# Nanobody substitutions against a Verrucomicrobiota acylphosphatase

A tryptophan, large and flat, sits on a β-strand near the C-terminus of the target, an acylphosphatase from Verrucomicrobiota. A 126-residue nanobody (VHH) was modelled against this protein. Every structure and binding outcome here was computed, and none was measured.

Target sequence: MKKRLRAIYSGRVQGVGFRATVARLARHFPLEGAIWNRRDGRVELVVEGEQSAIAGLLDAIRDTHLAPWIDSVDVLWEEPTNQLRGFSISWEEDLHSGC

Starting nanobody: QVQLVESGGGLVQAGGSLRLSCAASGRTFSLASMGWFRQAQGKEREFVATILIGIKMRYYTNSVKGRFTISRDDATNTVYLQMNSLKPEDTAIYYCAAGRSDNIESVEEEDQYDYWGQGTQVTVSS

The predicted pose of the binder on its target:
Amino acid sequence: MKKRLRAIYSGRVQGVGFRATVARLARHFPLEGAIWNRRDGRVELVVEGEQSAIAGLLDAIRDTHLAPWIDSVDVLWEEPTNQLRGFSISWEEDLHSGC
Amino acid sequence: QVQLVESGGGLVQAGGSLRLSCAASGRTFSLASMGWFRQAQGKEREFVATILIGIKMRYYTNSVKGRFTISRDDATNTVYLQMNSLKPEDTAIYYCAAGRSDNIESVEEEDQYDYWGQGTQVTVSS
């Protein structure tokens, strides 16, 4: 069953290649999504796919060299939009809002 | 064995705030998750929020998005639920739950949680 997850990463996550790293990892999973920098210094990720694929991506992110720079992650399950295509790095205000 | 004690419930007006606390005692070193479920009168108990301790992830059900914040004090093994912008539909008994698993795929399932508190009543009047 298709699910949608929103994750907001806090820590030293901007300007360190985090978005590019996540986008590269995401190619190994059958999911669509987008990742972008927030103005408040956090990084926001949305993904749609099977729950196990989403969990796999989150695990892969935790296993990277960037993991020590992540202070916390706020996660929310949402209703799928079915409007995401591929996996992209996006700009904040053009974004995949859950609202 | 782990014991969970909730506190902080009560009666509050719609739009108000409450902060629930859940203190864990006993063999708490084995805990990988702590969170909150709630049960309104006549309904099944439902997931609210949880924190996966070792991986520092916080999960929320959709109906509390932007209004509730879960947090944990590692030194005291206490988990908090800050509830803002309360609505009458938030009225329920709130149960603290703790488990030895941090399986992200089952965070909303009651069987991931091995230990349960007795609950604290939250009543939101209109």
């Amino acid at each position: 069953m298709k699910k949608r997850l929103r994750a907001i990463y806090s820590g030293r996550v901007q300007g360190v290649g985090f978005r590019a790293t996540v986008a590269r990892l995401a190619r190994h999973f059958p999911l669509e999504g987008a990742i972008w920098n927030r103005r408040d210094g956090r990084v926001e990720l949305v993904v749609e796919g099977e729950q196990s694929a989403i969990a796999g991506l989150l695990d892969a992110i935790r296993d990277t060299h960037l993991a020590p720079w992540i202070d916390s992650v706020d996660v929310l399950w949402e209703e799928p939009t079915n409007q995401l295509r591929g996996f992209s790095i996006s700009w904040e205000e053009d974004l995949h809002s859950g609202c | 064995q782990v014991q969970l004690v909730e506190s902080g419930g009560g009666l509050v007006q719609a739009g108000g705030s409450l902060r629930l606390s859940c203190a864990a005692s006993g063999r708490t070193f084995s805990l990988a998750s702590m969170g909150w479920f709630r049960q309104a009168q006549g309904k099944e108990r439902e997931f609210v929020a949880t924190i996966l301790i070792g991986i520092k992830m916080r999960y929320y059900t959709n109906s509390v998005k932007g209004r509730f914040t879960i947090s944990r004090d590692d030194a005291t093994n206490t988990v908090y639920l800050q509830m803002n912008s309360l609505k009458p539909e938030d009225t329920a008994i709130y149960y603290c739950a703790a488990g030895r698993s941090d399986n992200i795929e089952s965070v909303e399932e009651e069987d991931q949680y091995d230990y349960w508190g007795q609950g604290t009543q939250v009543t939101v009047s209109s």

Numbering runs sequentially along each chain, with no antibody scheme. Each mutant was built on the best design so far, the incumbent, and compared with it. The starting nanobody could not be placed reliably on the target.

## Met57→His

The binder's Met57, in CDR2, had no known partners at this stage. Modeling suggested that, with histidine there, the binder lost affinity. The mutant could not be placed either, leaving the comparison uncertain and unexplained, and methionine stayed.

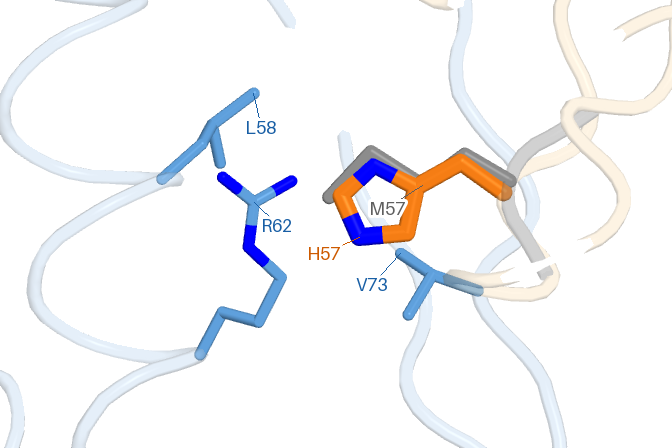
Met57→His near the target's Leu58, Arg62 and Val73, with the old side chain gray, the new one orange and target residues blue. Throughout, dashed lines are the polar contacts of just the one model drawn; the description keeps to bonds found in a majority of the models.

## Arg58→Tyr

Tyrosine replaced the binder's Arg58, another CDR2 residue without established contacts. This mutant was predicted to bind more loosely and was dropped. Its position remained unresolved, so the loss cannot be traced to any contact.

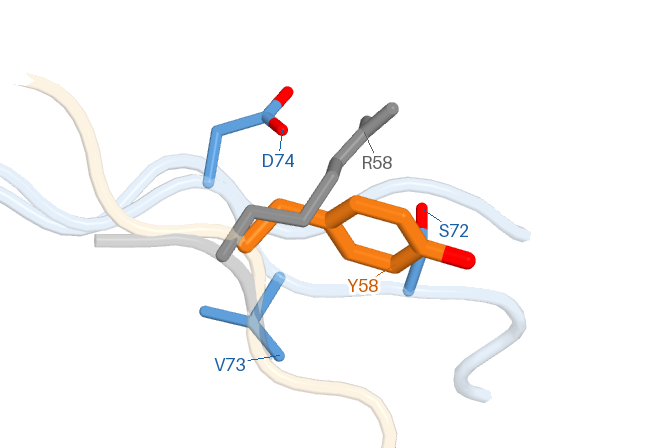
Arg58→Tyr beside the target's Ser72, Val73 and Asp74.

## Lys56→His

The partners of the binder's Lys56, also in CDR2, were likewise unknown. With histidine, the binder was expected to grip less tightly than the incumbent, so lysine remained. Histidine is shorter and mostly uncharged, but without a trustworthy complex any explanation is a guess.

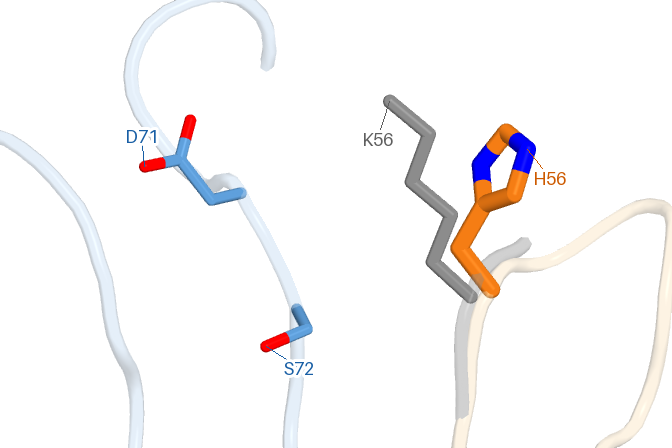
Lys56→His beside the target's Asp71 and Ser72.

## Arg58→Phe

The binder's Arg58, still without defined contacts, was exchanged for phenylalanine. The substitution was a predicted setback and was discarded. Again no dependable binding mode emerged, though the agreement with tyrosine hinted that rings suited this position poorly.

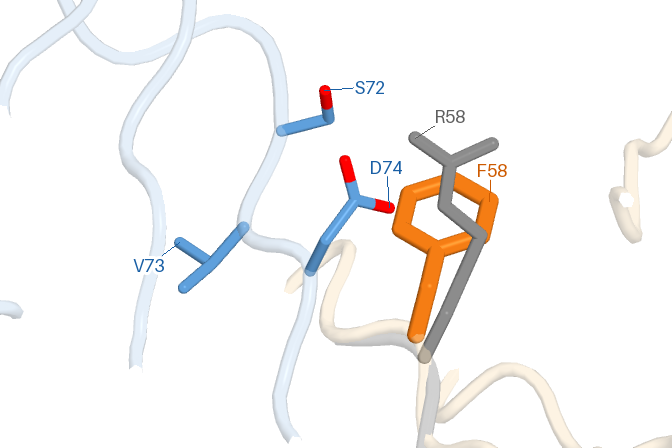
Arg58→Phe beside the target's Ser72, Val73 and Asp74.

## Glu105→Leu

The binder's Glu105, an acidic CDR3 residue with no assignable contacts, became leucine. Modeling suggested that the binder gained affinity, and this mutant became the incumbent.

The nanobody now settled into a credible position, with Leu105 against Gln51 and Ala55 on a target helix. Burying a carboxylate is costly, so a nonpolar side chain probably suited this patch better.

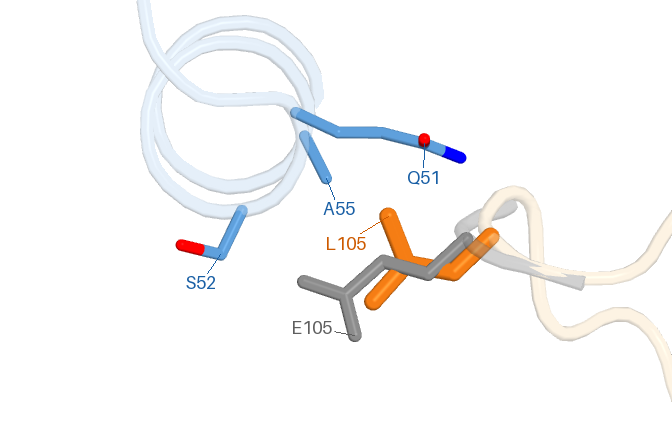
Glu105→Leu beside the target's Gln51, Ser52 and Ala55.

## Ile104→Phe

The neighbouring CDR3 residue, Ile104, rested against the target's Ala55 and Leu58. With phenylalanine in its place, the binder was predicted to bind more tightly, and the substitution was kept.

Phe104 held both contacts and also reached the target's Trp77, the strand tryptophan. Elsewhere, the binder's Arg58 came to lie against the target's Asp74. The larger ring probably filled the hydrophobic space between helix and strand more completely.

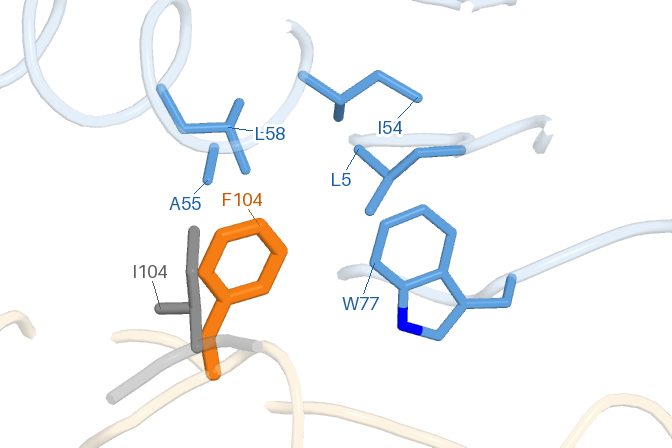
Ile104→Phe among the target's Leu5, Ile54, Ala55, Leu58 and Trp77.

## Tyr59→Asn

The binder's Tyr59, in CDR2, touched the target's Val75 and Trp77. Once it became asparagine, the computed grip was tighter than the incumbent's, and this mutant took over.

Asn59 touched only Val75, so the gain came despite a lost contact. One possibility is that a smaller residue relieved crowding around the target's Trp77, which Phe104 also touched.

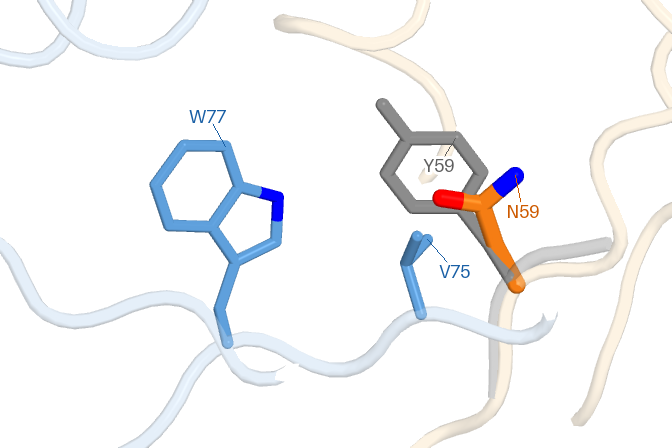
Tyr59→Asn beside the target's Val75 and Trp77.

## Asn59→Phe

The binder's new Asn59, in contact with the target's Val75, was changed to phenylalanine. This was a setback for predicted binding, and asparagine stayed.

The ring kept Val75 and regained Trp77, but neighbouring contacts shifted. The binder's Met57 traded the target's Val73 for Leu58, and the binder's Arg58 no longer leaned on Asp74. Both tyrosine and phenylalanine thus trailed asparagine, suggesting that a ring here disturbed the seating of CDR2.

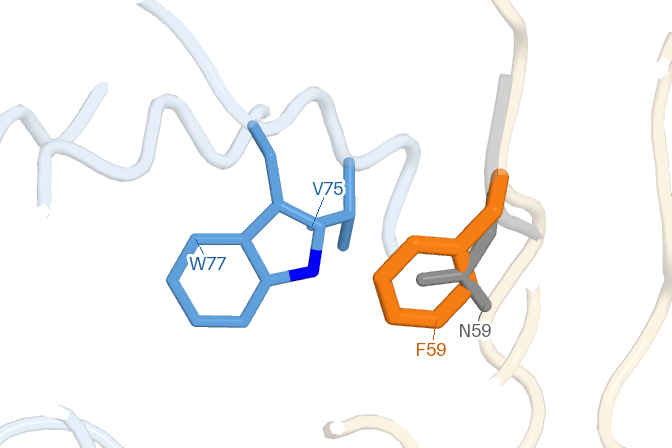
Asn59→Phe beside the target's Val75 and Trp77.

## Leu105→Phe

By now the binder's Leu105 touched the target's Gln51, Ala55 and Trp77. Modeling suggested that, on changing it to phenylalanine, the binder lost a great deal of affinity. Leucine was retained.

Phe105 met the same residues, so the contacts alone do not explain the drop. Taken with glutamate, the result suggests a spot that favored a moderately sized nonpolar group over a charge or a rigid ring.

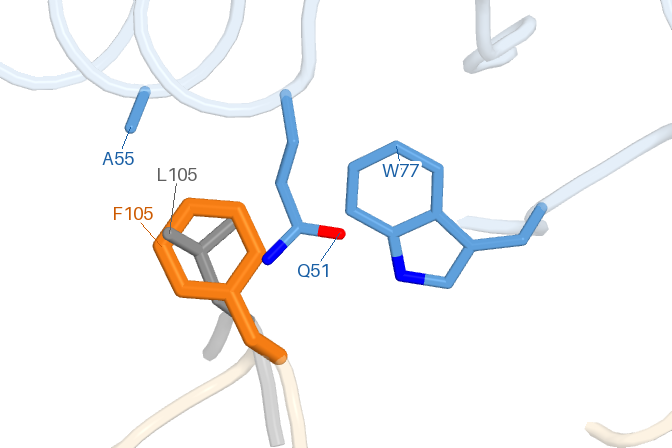
Leu105→Phe beside the target's Gln51, Ala55 and Trp77.

## Lys56→Gln

The binder's Lys56 formed a backbone-to-backbone hydrogen bond with the target's Val73. With glutamine there, the binder was predicted to bind much more loosely, and the mutant was dropped.

Gln56 preserved that bond and even added contact with the target's Ser72. Since histidine had also fared worse, lysine's positive charge may have mattered near the target's acidic Asp71, although no salt bridge was modelled.

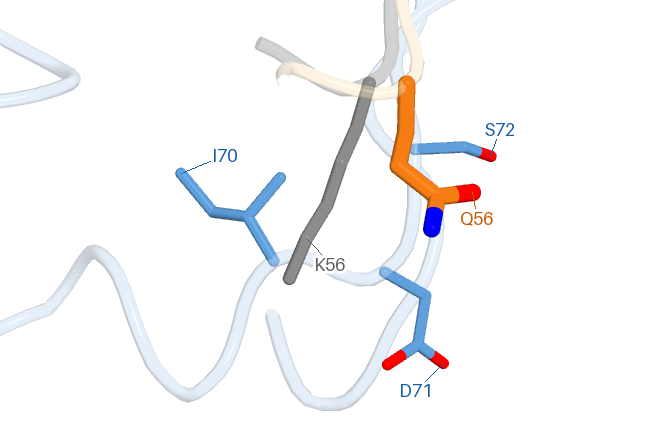
Lys56→Gln beside the target's Ile70, Asp71 and Ser72.

## Arg58→Trp

In the incumbent, the binder's Arg58 made backbone hydrogen bonds with the target's Val73 and Val75, hydrogen-bonded to Ser72, and lay against Asp74 in a salt bridge. With tryptophan substituted, the binder was expected to grip far more loosely, and the change was rejected.

The mutant could no longer be placed with confidence. Every aromatic tried here had fared worse, probably because a bulky ring was a poor partner for the polar side chains on this face of the strand.

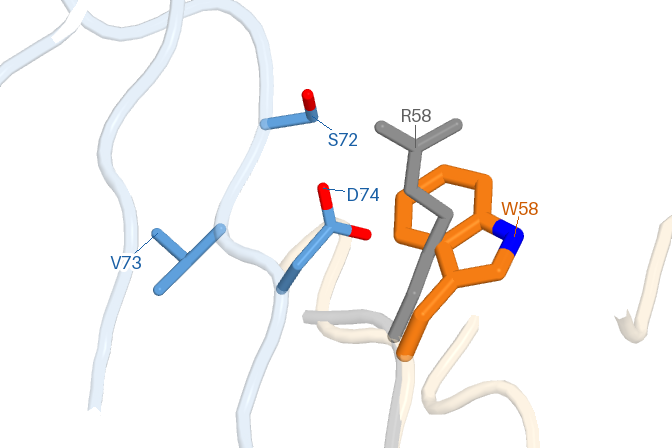
Arg58→Trp beside the target's Ser72, Val73 and Asp74.

## Ile55→Leu/Arg58→Asn

Two CDR2 residues changed together: Ile55, which lay against the target's Arg62, and Arg58, with its network spanning the target's Ser72 to Val75. The pair was an improvement for predicted binding and was carried forward.

Leu55 still touched Arg62. Asn58 kept both backbone bonds and the contact with Asp74, replacing the salt bridge with a hydrogen bond. Its bond to Ser72 was gone, as was one from the binder's Tyr60 to Asp74. A compact polar residue evidently could serve at position 58, but neither substitution was tested alone, so neither can take the credit.

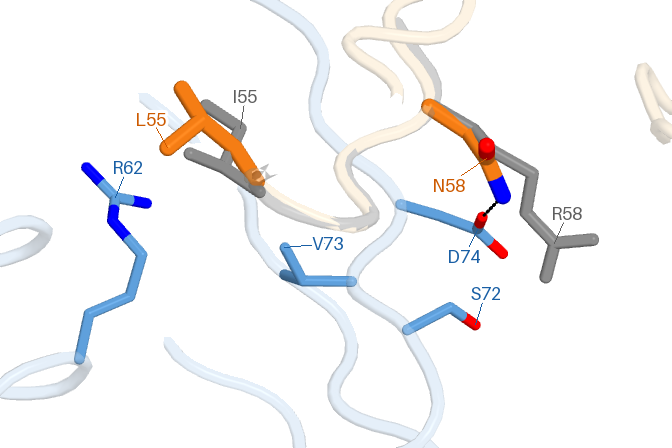
Ile55→Leu/Arg58→Asn near the target's Arg62, Ser72, Val73 and Asp74.

## Ser33→Ala

The binder's Ser33, in CDR1, made no lasting contact with the target. Modeling suggested that, with alanine there, the binder retained about the same affinity, and the incumbent stayed. Ala33 did not engage the target either, consistent with a small change outside the interface.

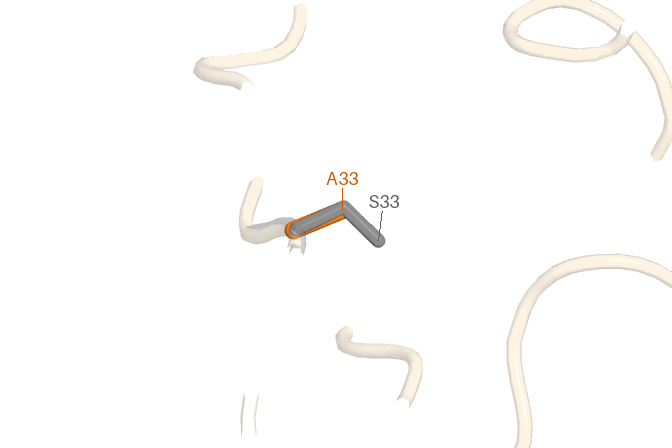
Ser33→Ala, with no target residue near enough to be drawn.

## Leu55→Gly/Met57→Ala

In CDR2, Leu55 touched the target's Arg62, while Met57 covered the target's Val73 and Val75. With these cut back to glycine and alanine, the binder was predicted to bind far more loosely, and both originals were kept.

The model no longer found a reliable binding mode. Lost nonpolar surface and glycine's added flexibility are both plausible causes, and the two substitutions' shares cannot be separated.

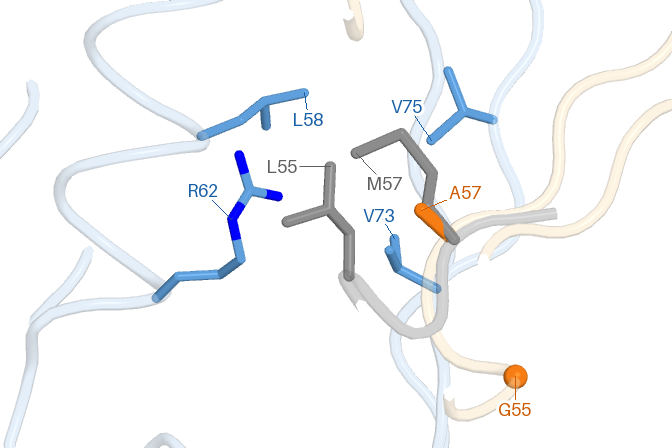
Leu55→Gly/Met57→Ala laid onto the earlier design's pose, near the target's Leu58, Arg62, Val73 and Val75.

## Phe104→Thr

The binder's Phe104 was nestled among the target's Leu5, Ala55, Leu58 and Trp77. Once it became threonine, the computed grip was far looser than the incumbent's, so phenylalanine stayed.

Thr104 only grazed the target's Ala55, Arg62 and Trp77, and the binder's framework Asn62 lost contact with the target's Leu76. The order of phenylalanine, then isoleucine, then threonine suggests that this pocket rewarded hydrophobic bulk.

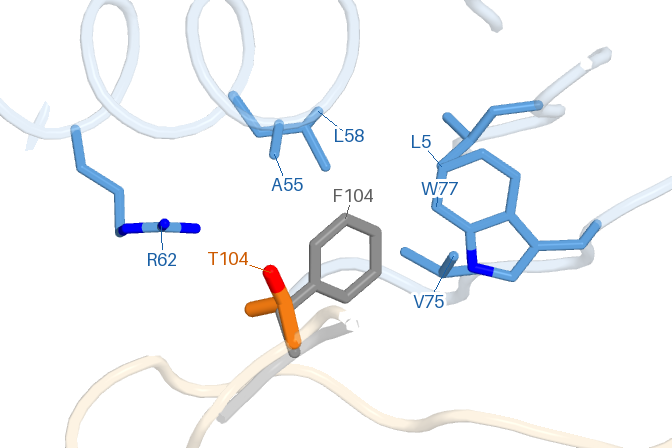
Phe104→Thr among the target's Leu5, Ala55, Leu58, Arg62, Val75 and Trp77.

## Val107→Ala

The binder's Val107, in CDR3, had no persistent contact with the target. Alanine there was a predicted improvement for binding and was kept. Ala107 also stayed clear of the target, so contacts do not explain the gain; an effect on loop shape is possible.

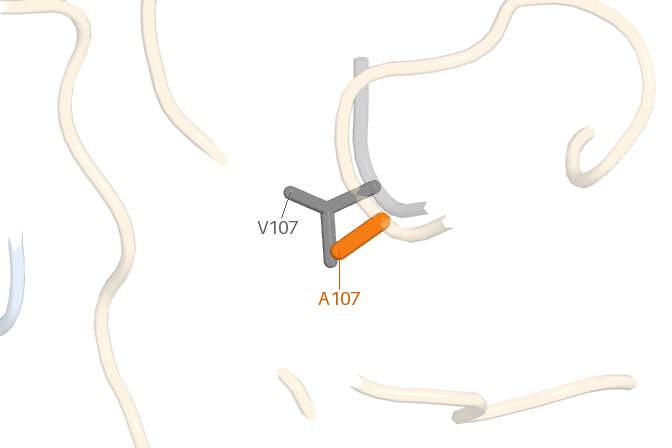
Val107→Ala, with no target residue near enough to be drawn.

## The resulting design

The best design overall carried Ile55→Leu/Arg58→Asn/Tyr59→Asn/Ile104→Phe/Glu105→Leu/Val107→Ala. Its predicted binding was far better than the starting nanobody's, and its interface was modelled with confidence.

Final nanobody: QVQLVESGGGLVQAGGSLRLSCAASGRTFSLASMGWFRQAQGKEREFVATILIGLKMNNYTNSVKGRFTISRDDATNTVYLQMNSLKPEDTAIYYCAAGRSDNFLSAEEEDQYDYWGQGTQVTVSS

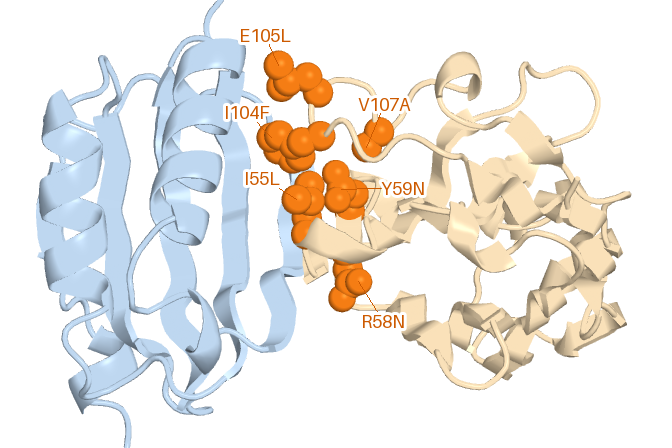
The final complex, with the target pale blue, the binder pale orange and side chains that differ from the start as orange spheres.

## What the target wants

The predictions favored a binder that paired backbone to backbone with the target's strand, through Lys56 and Asn58 to Val73, and through Asn58 and Tyr60 to Val75. Along that stretch of the binder, they favored lysine at 56 against the target's Asp71, a non-aromatic polar residue at 58 to hydrogen-bond with Asp74, and a compact one at 59. Nonpolar side chains at 55 and 57 covered the target's Arg62 and the two valines.

The binder's framework extended the interface, although it was never varied. Its Asn62 and Lys65 touched the target's Leu76, with Asn62 also bonding to the backbone of Trp77. Lys65 formed a salt bridge with the target's Glu78, while sitting near the like charge of Arg6.

Between the target's helix and Trp77, the predictions favored a large aromatic at binder position 104 and leucine at 105, with alanine preferred to valine at the non-contacting 107. They disfavored aromatic rings at 58, 59 and 105, glutamate at 105, a small polar residue at 104, glutamine or (less certainly) histidine at 56, and trimming 55 and 57 together.